Q: A histidine sits in a short loop between two helices at this site. What protein does it belong to?

A: A DUF4440 domain-containing protein from Pseudomonadota, here the target of an antibody Fv. All the structures are computed, and each verdict rests on a predicted interface, with no measured affinity behind it.

Q: The target sequence is: MQTANAATPQEEASAFFLKFAAAQNAHDIAAVRALLWDSPDFLWVTRGVQIRGAKAALDNFSSYYSGTWQLEPEMDKLSVRALTADTMQILVPVVFTRGNPGQTPQKAKFLISQTLIRAADGWHVATILPVADTQLK

The starting heavy and light variable domains are: VH: QVQLVESGGGVVQPGRSLRLSCAASGFTFSEYNMHWVRQAPGKGLEWVAVISHNGNLKYSVDSVKGRFTISRDNSKNTLFLQMNSLRAEDTAVYYCAKREFAYSAFPYFAVWGQGTTVTVSS VL: QSVLTQPPSVSAAPGQKVTISCSGSSSNIRFLGFSWYQQLPGTAPKLLIYDNSKRPSGIPDRFSGSKSGTSTTLGITGLQTGDEADYYCGTTDYTGTIYVFGGGTKLTVL

Folding the sequences together gives this model.
Amino acid sequence: MQTANAATPQEEASAFFLKFAAAQNAHDIAAVRALLWDSPDFLWVTRGVQIRGAKAALDNFSSYYSGTWQLEPEMDKLSVRALTADTMQILVPVVFTRGNPGQTPQKAKFLISQTLIRAADGWHVATILPVADTQLK
Amino acid sequence: QVQLVESGGGVVQPGRSLRLSCAASGFTFSEYNMHWVRQAPGKGLEWVAVISHNGNLKYSVDSVKGRFTISRDNSKNTLFLQMNSLRAEDTAVYYCAKREFAYSAFPYFAVWGQGTTVTVSS
Amino acid sequence: QSVLTQPPSVSAAPGQKVTISCSGSSSNIRFLGFSWYQQLPGTAPKLLIYDNSKRPSGIPDRFSGSKSGTSTTLGITGLQTGDEADYYCGTTDYTGTIYVFGGGTKLTVL
Repeated sequence: MQTANAATPQEEASAFFLKFAAAQNAHDIAAVRALLWDSPDFLWVTRGVQIRGAKAALDNFSSYYSGTWQLEPEMDKLSVRALTADTMQILVPVVFTRGNPGQTPQKAKFLISQTLIRAADGWHVATILPVADTQLK
Repeated sequence: QVQLVESGGGVVQPGRSLRLSCAASGFTFSEYNMHWVRQAPGKGLEWVAVISHNGNLKYSVDSVKGRFTISRDNSKNTLFLQMNSLRAEDTAVYYCAKREFAYSAFPYFAVWGQGTTVTVSS
Repeated sequence: QSVLTQPPSVSAAPGQKVTISCSGSSSNIRFLGFSWYQQLPGTAPKLLIYDNSKRPSGIPDRFSGSKSGTSTTLGITGLQTGDEADYYCGTTDYTGTIYVFGGGTKLTVL
């Protein structure tokens, strides 16, 4: 039996976030659904609004897909903390381009915190906590 | 059970237009991003265009920008490719392909149609 | 502009094994998931491998995929004459916007 090299937490976190950003940039609802932790305990906090549960998160992402919604993650600045074998925290700066239909899109930079949970089928995001960081370029 | 059937190919002169259709069945069409891929005679596969599930996001390869428009009608489970100002280099078999996912995987094409042939010659 | 490079051809005898390489050059490519497609003469492409190493239902385990850094490899063991085909690797670009195929590899079973 061949022994395969295990991916490091950094490699797994980077692959996950790149999948997440790619799914978002493609407005791919089915791919985003597969990456969310399917639990009523899923939490996304954005500008003080709490979005609880994967269904509510999908509905909110779907509403963004009627306008401009694009992510430019700074993957070279992604950091990870492996809390357990099945739990990781990611921090990554992301430039968002966002706008309602018919409006000029605006760019904003956030430091994105995500907590990932490993299930049998792979990693899923359980929390999304964007932090606006006016100190980042 | 999942099926994609292309139609609308034919022989046309340069500068003319064709509209390709792809009829989809066996899945919830309105939930999936859809793609066109082409293959010129004796050549490899070339990705052509994508449209998001709701039709709002469209991208195409640079060589067809401004000439080809991808669209969909979710009420009829149909994907379209409007091809204007056709050139000899657009001669190819055109496949429609369903963007697929499997638990945190990057996108791939699990389901393809059998293709429809477009020949552009003078 | 992403480019996926494959050898133009490979050959081996029935019963032997062969590998087909696919390499890219972008800085994020080592994190991407790759797929492999088989195209028998006169037919549409068929998915063999997705997410670097996973097989869809119905694909025999003599087809395998692996990835190391910026390269991915399709392995085929127990070659059969019916395996004569063109083989393509593919992946999304790192922005998630488009899809890219390799140039293809023609497998001849001698």

Numbering runs sequentially along each chain, and the template is the best design so far. What does heavy Y59D do?

A: Heavy Y59, in CDR-H2, only grazes target Q70. The variant scores below the template. The aspartate finds no lasting partner on the target, and the loss of so faint a contact does little to explain the drop.

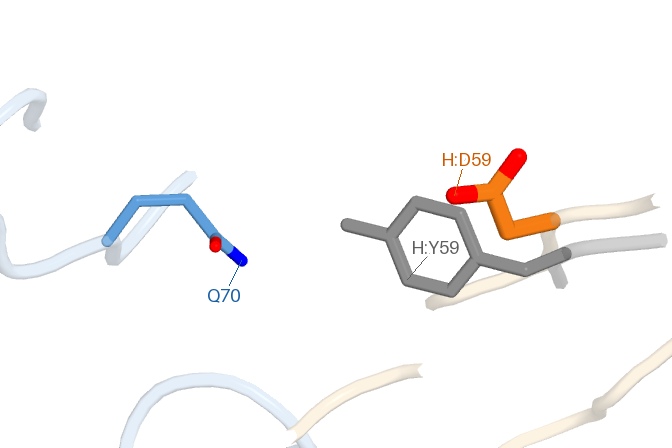
Heavy Y59D beside target Q70, with the old side chain in gray, the new one in orange and the target in blue. Only one of the repeated predictions is pictured each time, with dashes for its possible hydrogen bonds; the text goes by what most predictions agree on, which may be fewer bonds.

Q: What about heavy L57S, in the same loop?

A: Heavy L57 rests against target A26 and H27, the loop histidine. Predicted binding is much weaker with serine, and no reliable pose emerges. A small polar group probably cannot replace leucine's nonpolar packing.

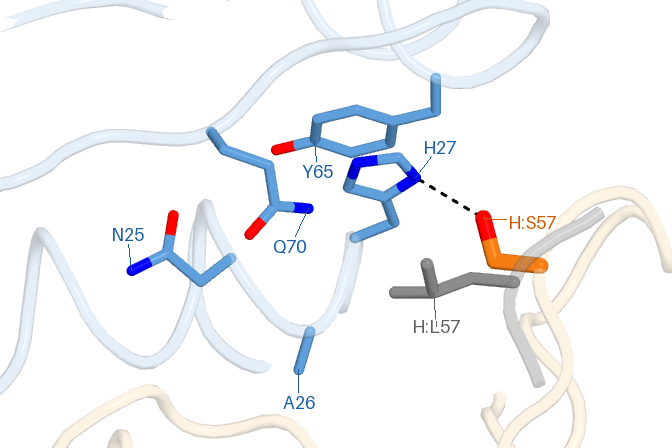
Heavy L57S with target N25, A26, H27, Y65 and Q70.

Q: And heavy S52Q?

A: Heavy S52, also in CDR-H2, lies just within reach of target A26 and H27. Computed binding goes down sharply. The pose is too uncertain to assign contacts, but there may be no room for a longer side chain here.

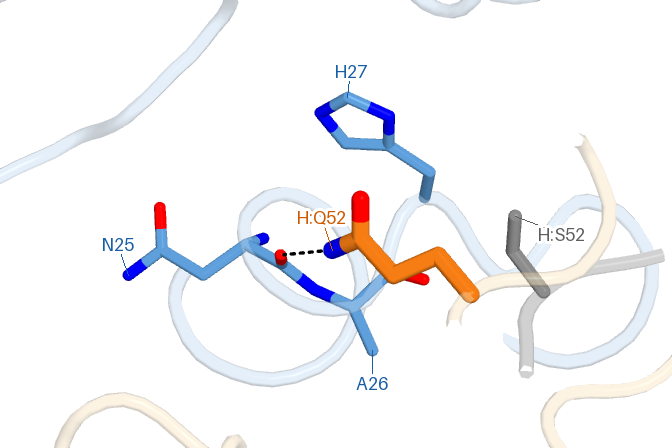
Heavy S52Q with target N25, A26 and H27.

Q: How does heavy N56S fare?

A: This CDR-H2 asparagine hydrogen-bonds to the backbone of target Y65. The variant ranks far lower and cannot be placed on the target with confidence. Serine can form hydrogen bonds too, but is perhaps too short to make this one.

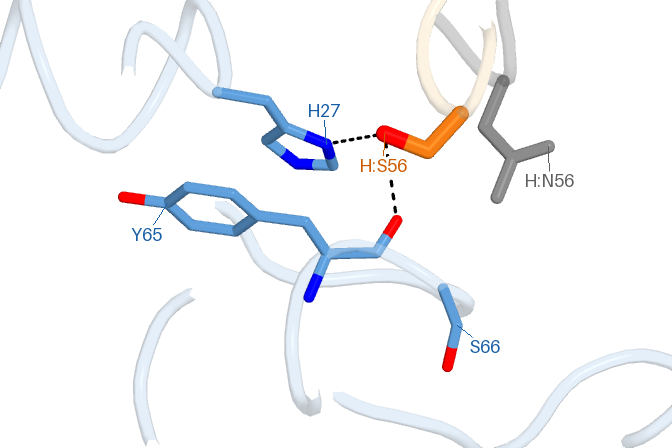
Heavy N56S with target H27, Y65 and S66.

Q: What happens with heavy L57F?

A: An aromatic ring replaces the leucine lying on target A26 and H27. This variant is predicted to bind much more weakly, again without a dependable pose. Since phenylalanine is also hydrophobic, leucine's size and branched shape seem to matter.

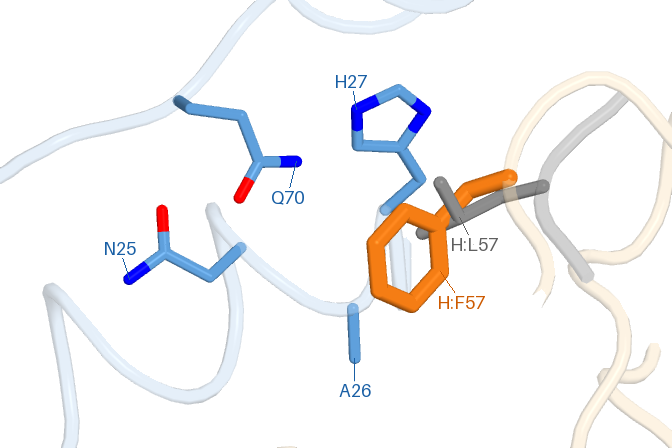
Heavy L57F with target N25, A26, H27 and Q70.

Q: In CDR-H3, what does heavy S104L do?

A: Heavy S104 hydrogen-bonds through its backbone to target K19 and through its hydroxyl to the backbone of target W123. The variant scores far below the template. Leucine keeps the K19 bond and leans on target G122, but the W123 bond is gone. The new packing is apparently a poor trade for that polar contact.

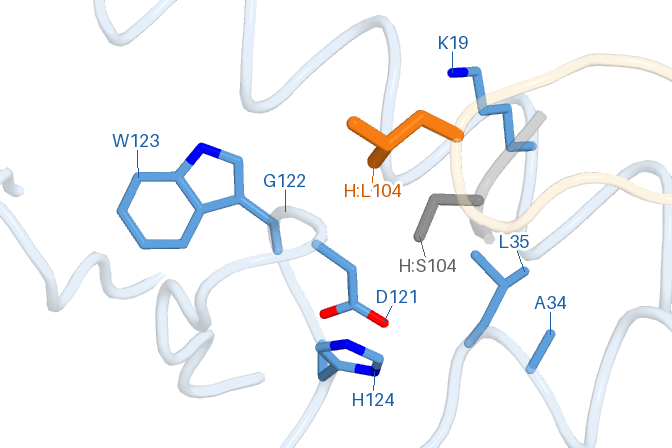
Heavy S104L with target residues including K19, G122 and W123.

Q: And heavy L57H?

A: The leucine against target A26 and H27 now becomes a polar ring. Predicted binding is far weaker. Histidine still contacts both residues and adds a hydrogen bond to the backbone of target N25, but heavy H53 and heavy N56 lose their bonds to the backbones of target H27 and Y65. Fitting a ring here probably disturbs the rest of CDR-H2, and none of the three replacements seems to match leucine's fit.

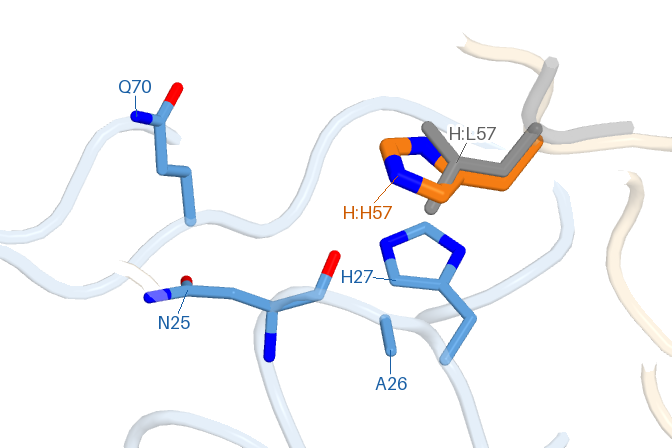
Heavy L57H with target N25, A26, H27 and Q70.

Q: What about heavy N33S, in CDR-H1?

A: Heavy N33 hydrogen-bonds to the backbone of target A26 and sits against target D28. Computed binding goes down. Serine merely brushes A26, which suggests that both contacts need asparagine's reach.

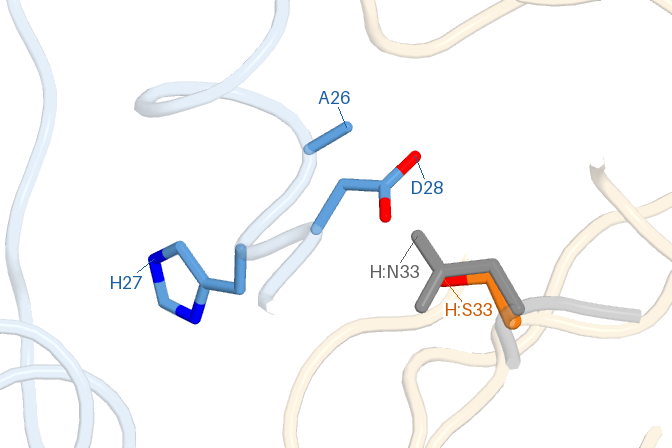
Heavy N33S with target A26, H27 and D28.

Q: How does heavy S104Y compare with the template?

A: It replaces the serine bonded to target K19 and W123, and it ranks lower. Tyrosine lies against target G122 and makes neither hydrogen bond. As with leucine, bulk seems no substitute for a small, well-placed hydroxyl, though the contacts do not explain why tyrosine costs less.

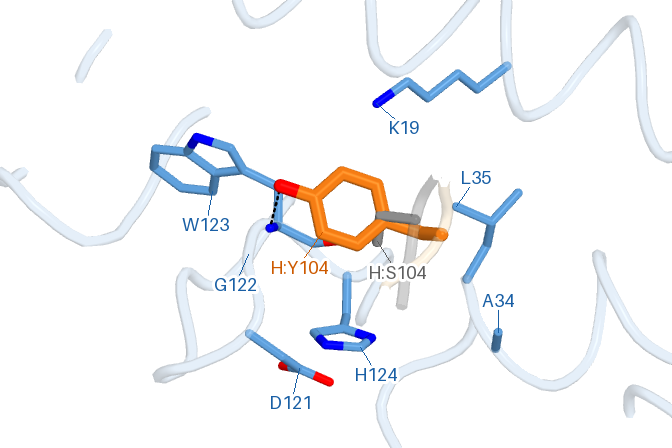
Heavy S104Y with target residues including K19, G122 and W123.

Q: What does light F31L do?

A: Light F31, in CDR-L1, lies across target E11, S14, A15 and L18. The variant is predicted to bind more tightly and becomes the template. Leucine itself only skims L18, but light L32 now meets target K19 and A22, and heavy A105 meets target A31. Meanwhile heavy Y103 leaves target D121, and the backbone of light T95 loses its hydrogen bond to target N25. The smaller side chain may let the Fv settle differently, so that the benefit arises at other positions.

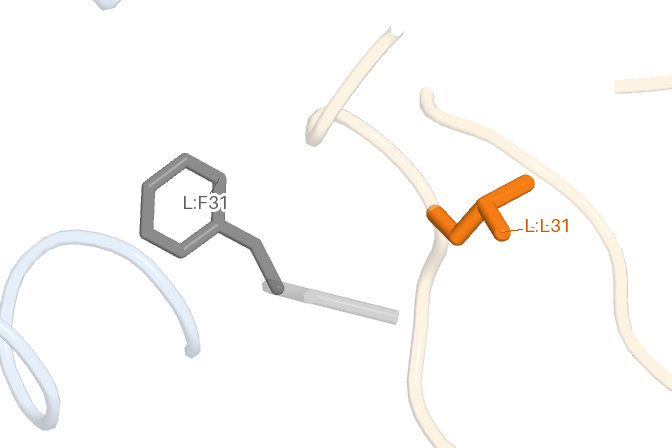
Light F31L, with the old binder overlaid on the new pose and no target residue near enough to draw.

Q: With light F31L in place, what about heavy H53D?

A: In this template, heavy H53 of CDR-H2 hydrogen-bonds to the backbone of target H27 and presses against target I29 and Y65. Computed binding goes down steeply. Aspartate hardly reaches H27 and I29, and the Fv shifts, taking heavy A105 off target A31 and L35 and light L32 off target L18. A short, charged side chain probably suits this largely nonpolar patch poorly.

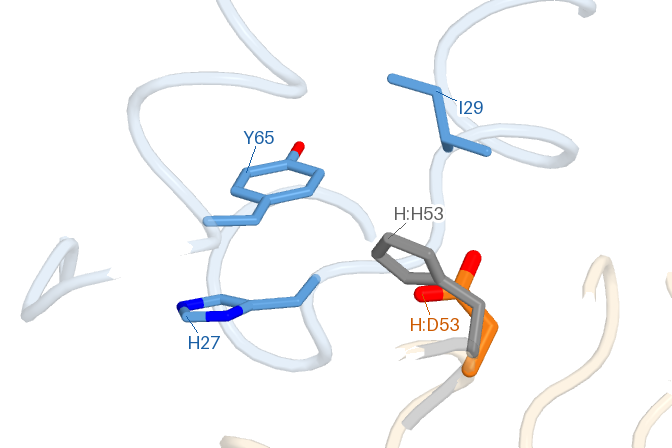
Heavy H53D with target H27, I29 and Y65.

Q: And heavy N33S on this template?

A: Heavy N33 still bonds to the backbone of target A26 and contacts target D28. The variant scores far below the template. Serine again makes only glancing contact with A26, and this time the pose moves. Heavy A105 loses target A31 and L35, while heavy F106 and light L31 replace light L32 on target L18. The asparagine is favored in both backgrounds, and here it may also help hold the Fv's orientation.

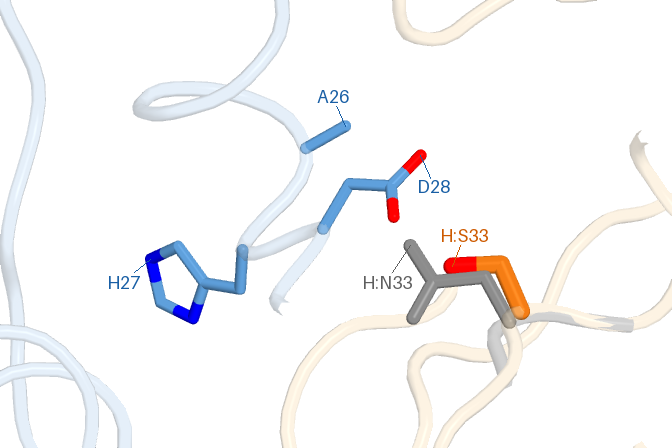
Heavy N33S with target A26, H27 and D28 alongside.

Q: What happens with heavy H53Y?

A: The mutation replaces the histidine that bonds to the backbone of target H27 and touches target I29 and Y65. Predicted binding is stronger, and this variant, which retains light F31L, is the new template. Tyrosine gives up the hydrogen bond and fits against H27, I29 and Y65. Taken with the aspartate result, this suggests that covering the patch with a ring matters more than the bond does.

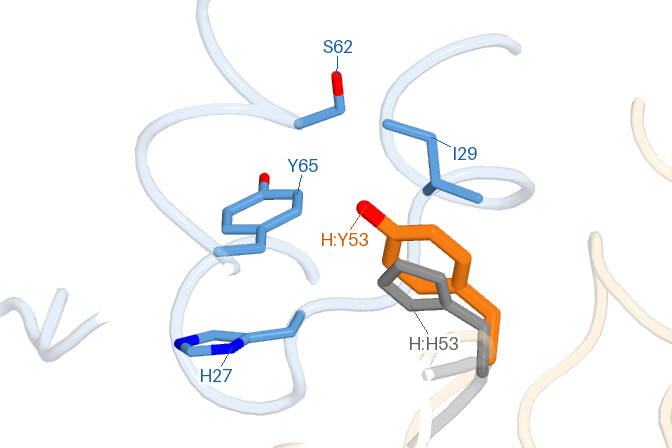
Heavy H53Y with target H27, I29, S62 and Y65.

Q: How about light G33D?

A: Light G33, in CDR-L1, has no persistent contact with the target. The variant ranks lower than the template. Aspartate forms a salt bridge with target K19, but light D51 loses its own bridge to that lysine, and light L32 comes off target K19 and A22. Heavy Y59 gains hydrogen bonds to target Q70 and the backbone of target N25, and heavy A105 reaches K19. The new charge seems to displace an existing partner at the expense of nearby packing.

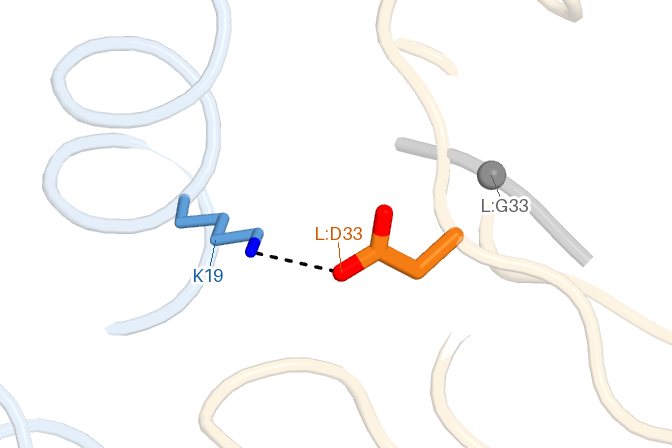
Light G33D with target K19.

Q: And heavy A105Y?

A: Heavy A105, in CDR-H3, nestles against target A31 and L35. With tyrosine, the Fv is predicted to bind more weakly. The ring keeps L35 but exchanges A31 for target K19. Light L32 loses target K19 and A22, and light Y94 loses its backbone-to-backbone hydrogen bond with A22, although light L31 gains target S14 and L18 and light T97 gains target N25. The large ring probably crowds the light chain around K19.

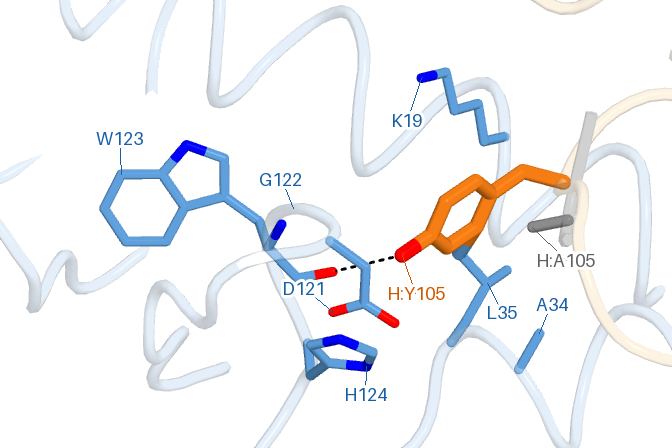
Heavy A105Y with target residues including K19, A34 and L35.

Q: Which design ranks highest overall?

A: Light F31L + heavy H53Y, which scores far above the starting design and has a confidently predicted interface.

Its sequence is: VH: QVQLVESGGGVVQPGRSLRLSCAASGFTFSEYNMHWVRQAPGKGLEWVAVISYNGNLKYSVDSVKGRFTISRDNSKNTLFLQMNSLRAEDTAVYYCAKREFAYSAFPYFAVWGQGTTVTVSS VL: QSVLTQPPSVSAAPGQKVTISCSGSSSNIRLLGFSWYQQLPGTAPKLLIYDNSKRPSGIPDRFSGSKSGTSTTLGITGLQTGDEADYYCGTTDYTGTIYVFGGGTKLTVL

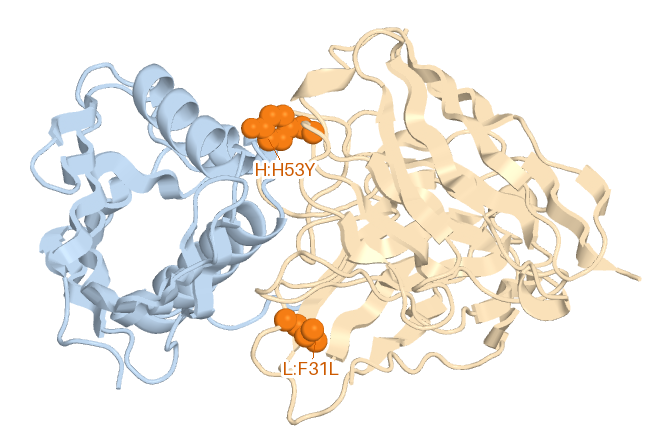
The whole final complex, with the target in pale blue, the binder in pale orange and the side chains of light F31L + heavy H53Y as orange spheres.

Q: So what does this target want from a binder?

A: The predictions favor a close fit around target A26, H27, D28, I29 and Y65. That means leucine at heavy 57, a ring at heavy 53, preferably tyrosine, a small serine at heavy 52, and asparagines at heavy 33 and 56 to reach the target backbone. Salt bridges join heavy R99 to target D28, heavy E31 to target R33 and light D51 to target K19, though no variant mutates those binder residues.

Along the target helices, the predictions prefer leucine to phenylalanine at light 31, with light L32 covering target L18, K19 and A22, the backbone of light Y94 bonding to target A22 and N25, and a small alanine at heavy 105. They also favor keeping glycine at light 33 and, in the starting design at least, tyrosine at heavy 59 and serine at heavy 104.

They disfavor shortening the two asparagines, putting aspartate on the patch around target I29, adding bulk at heavy 52, 57, 104 or 105, and offering target K19 a competing acid.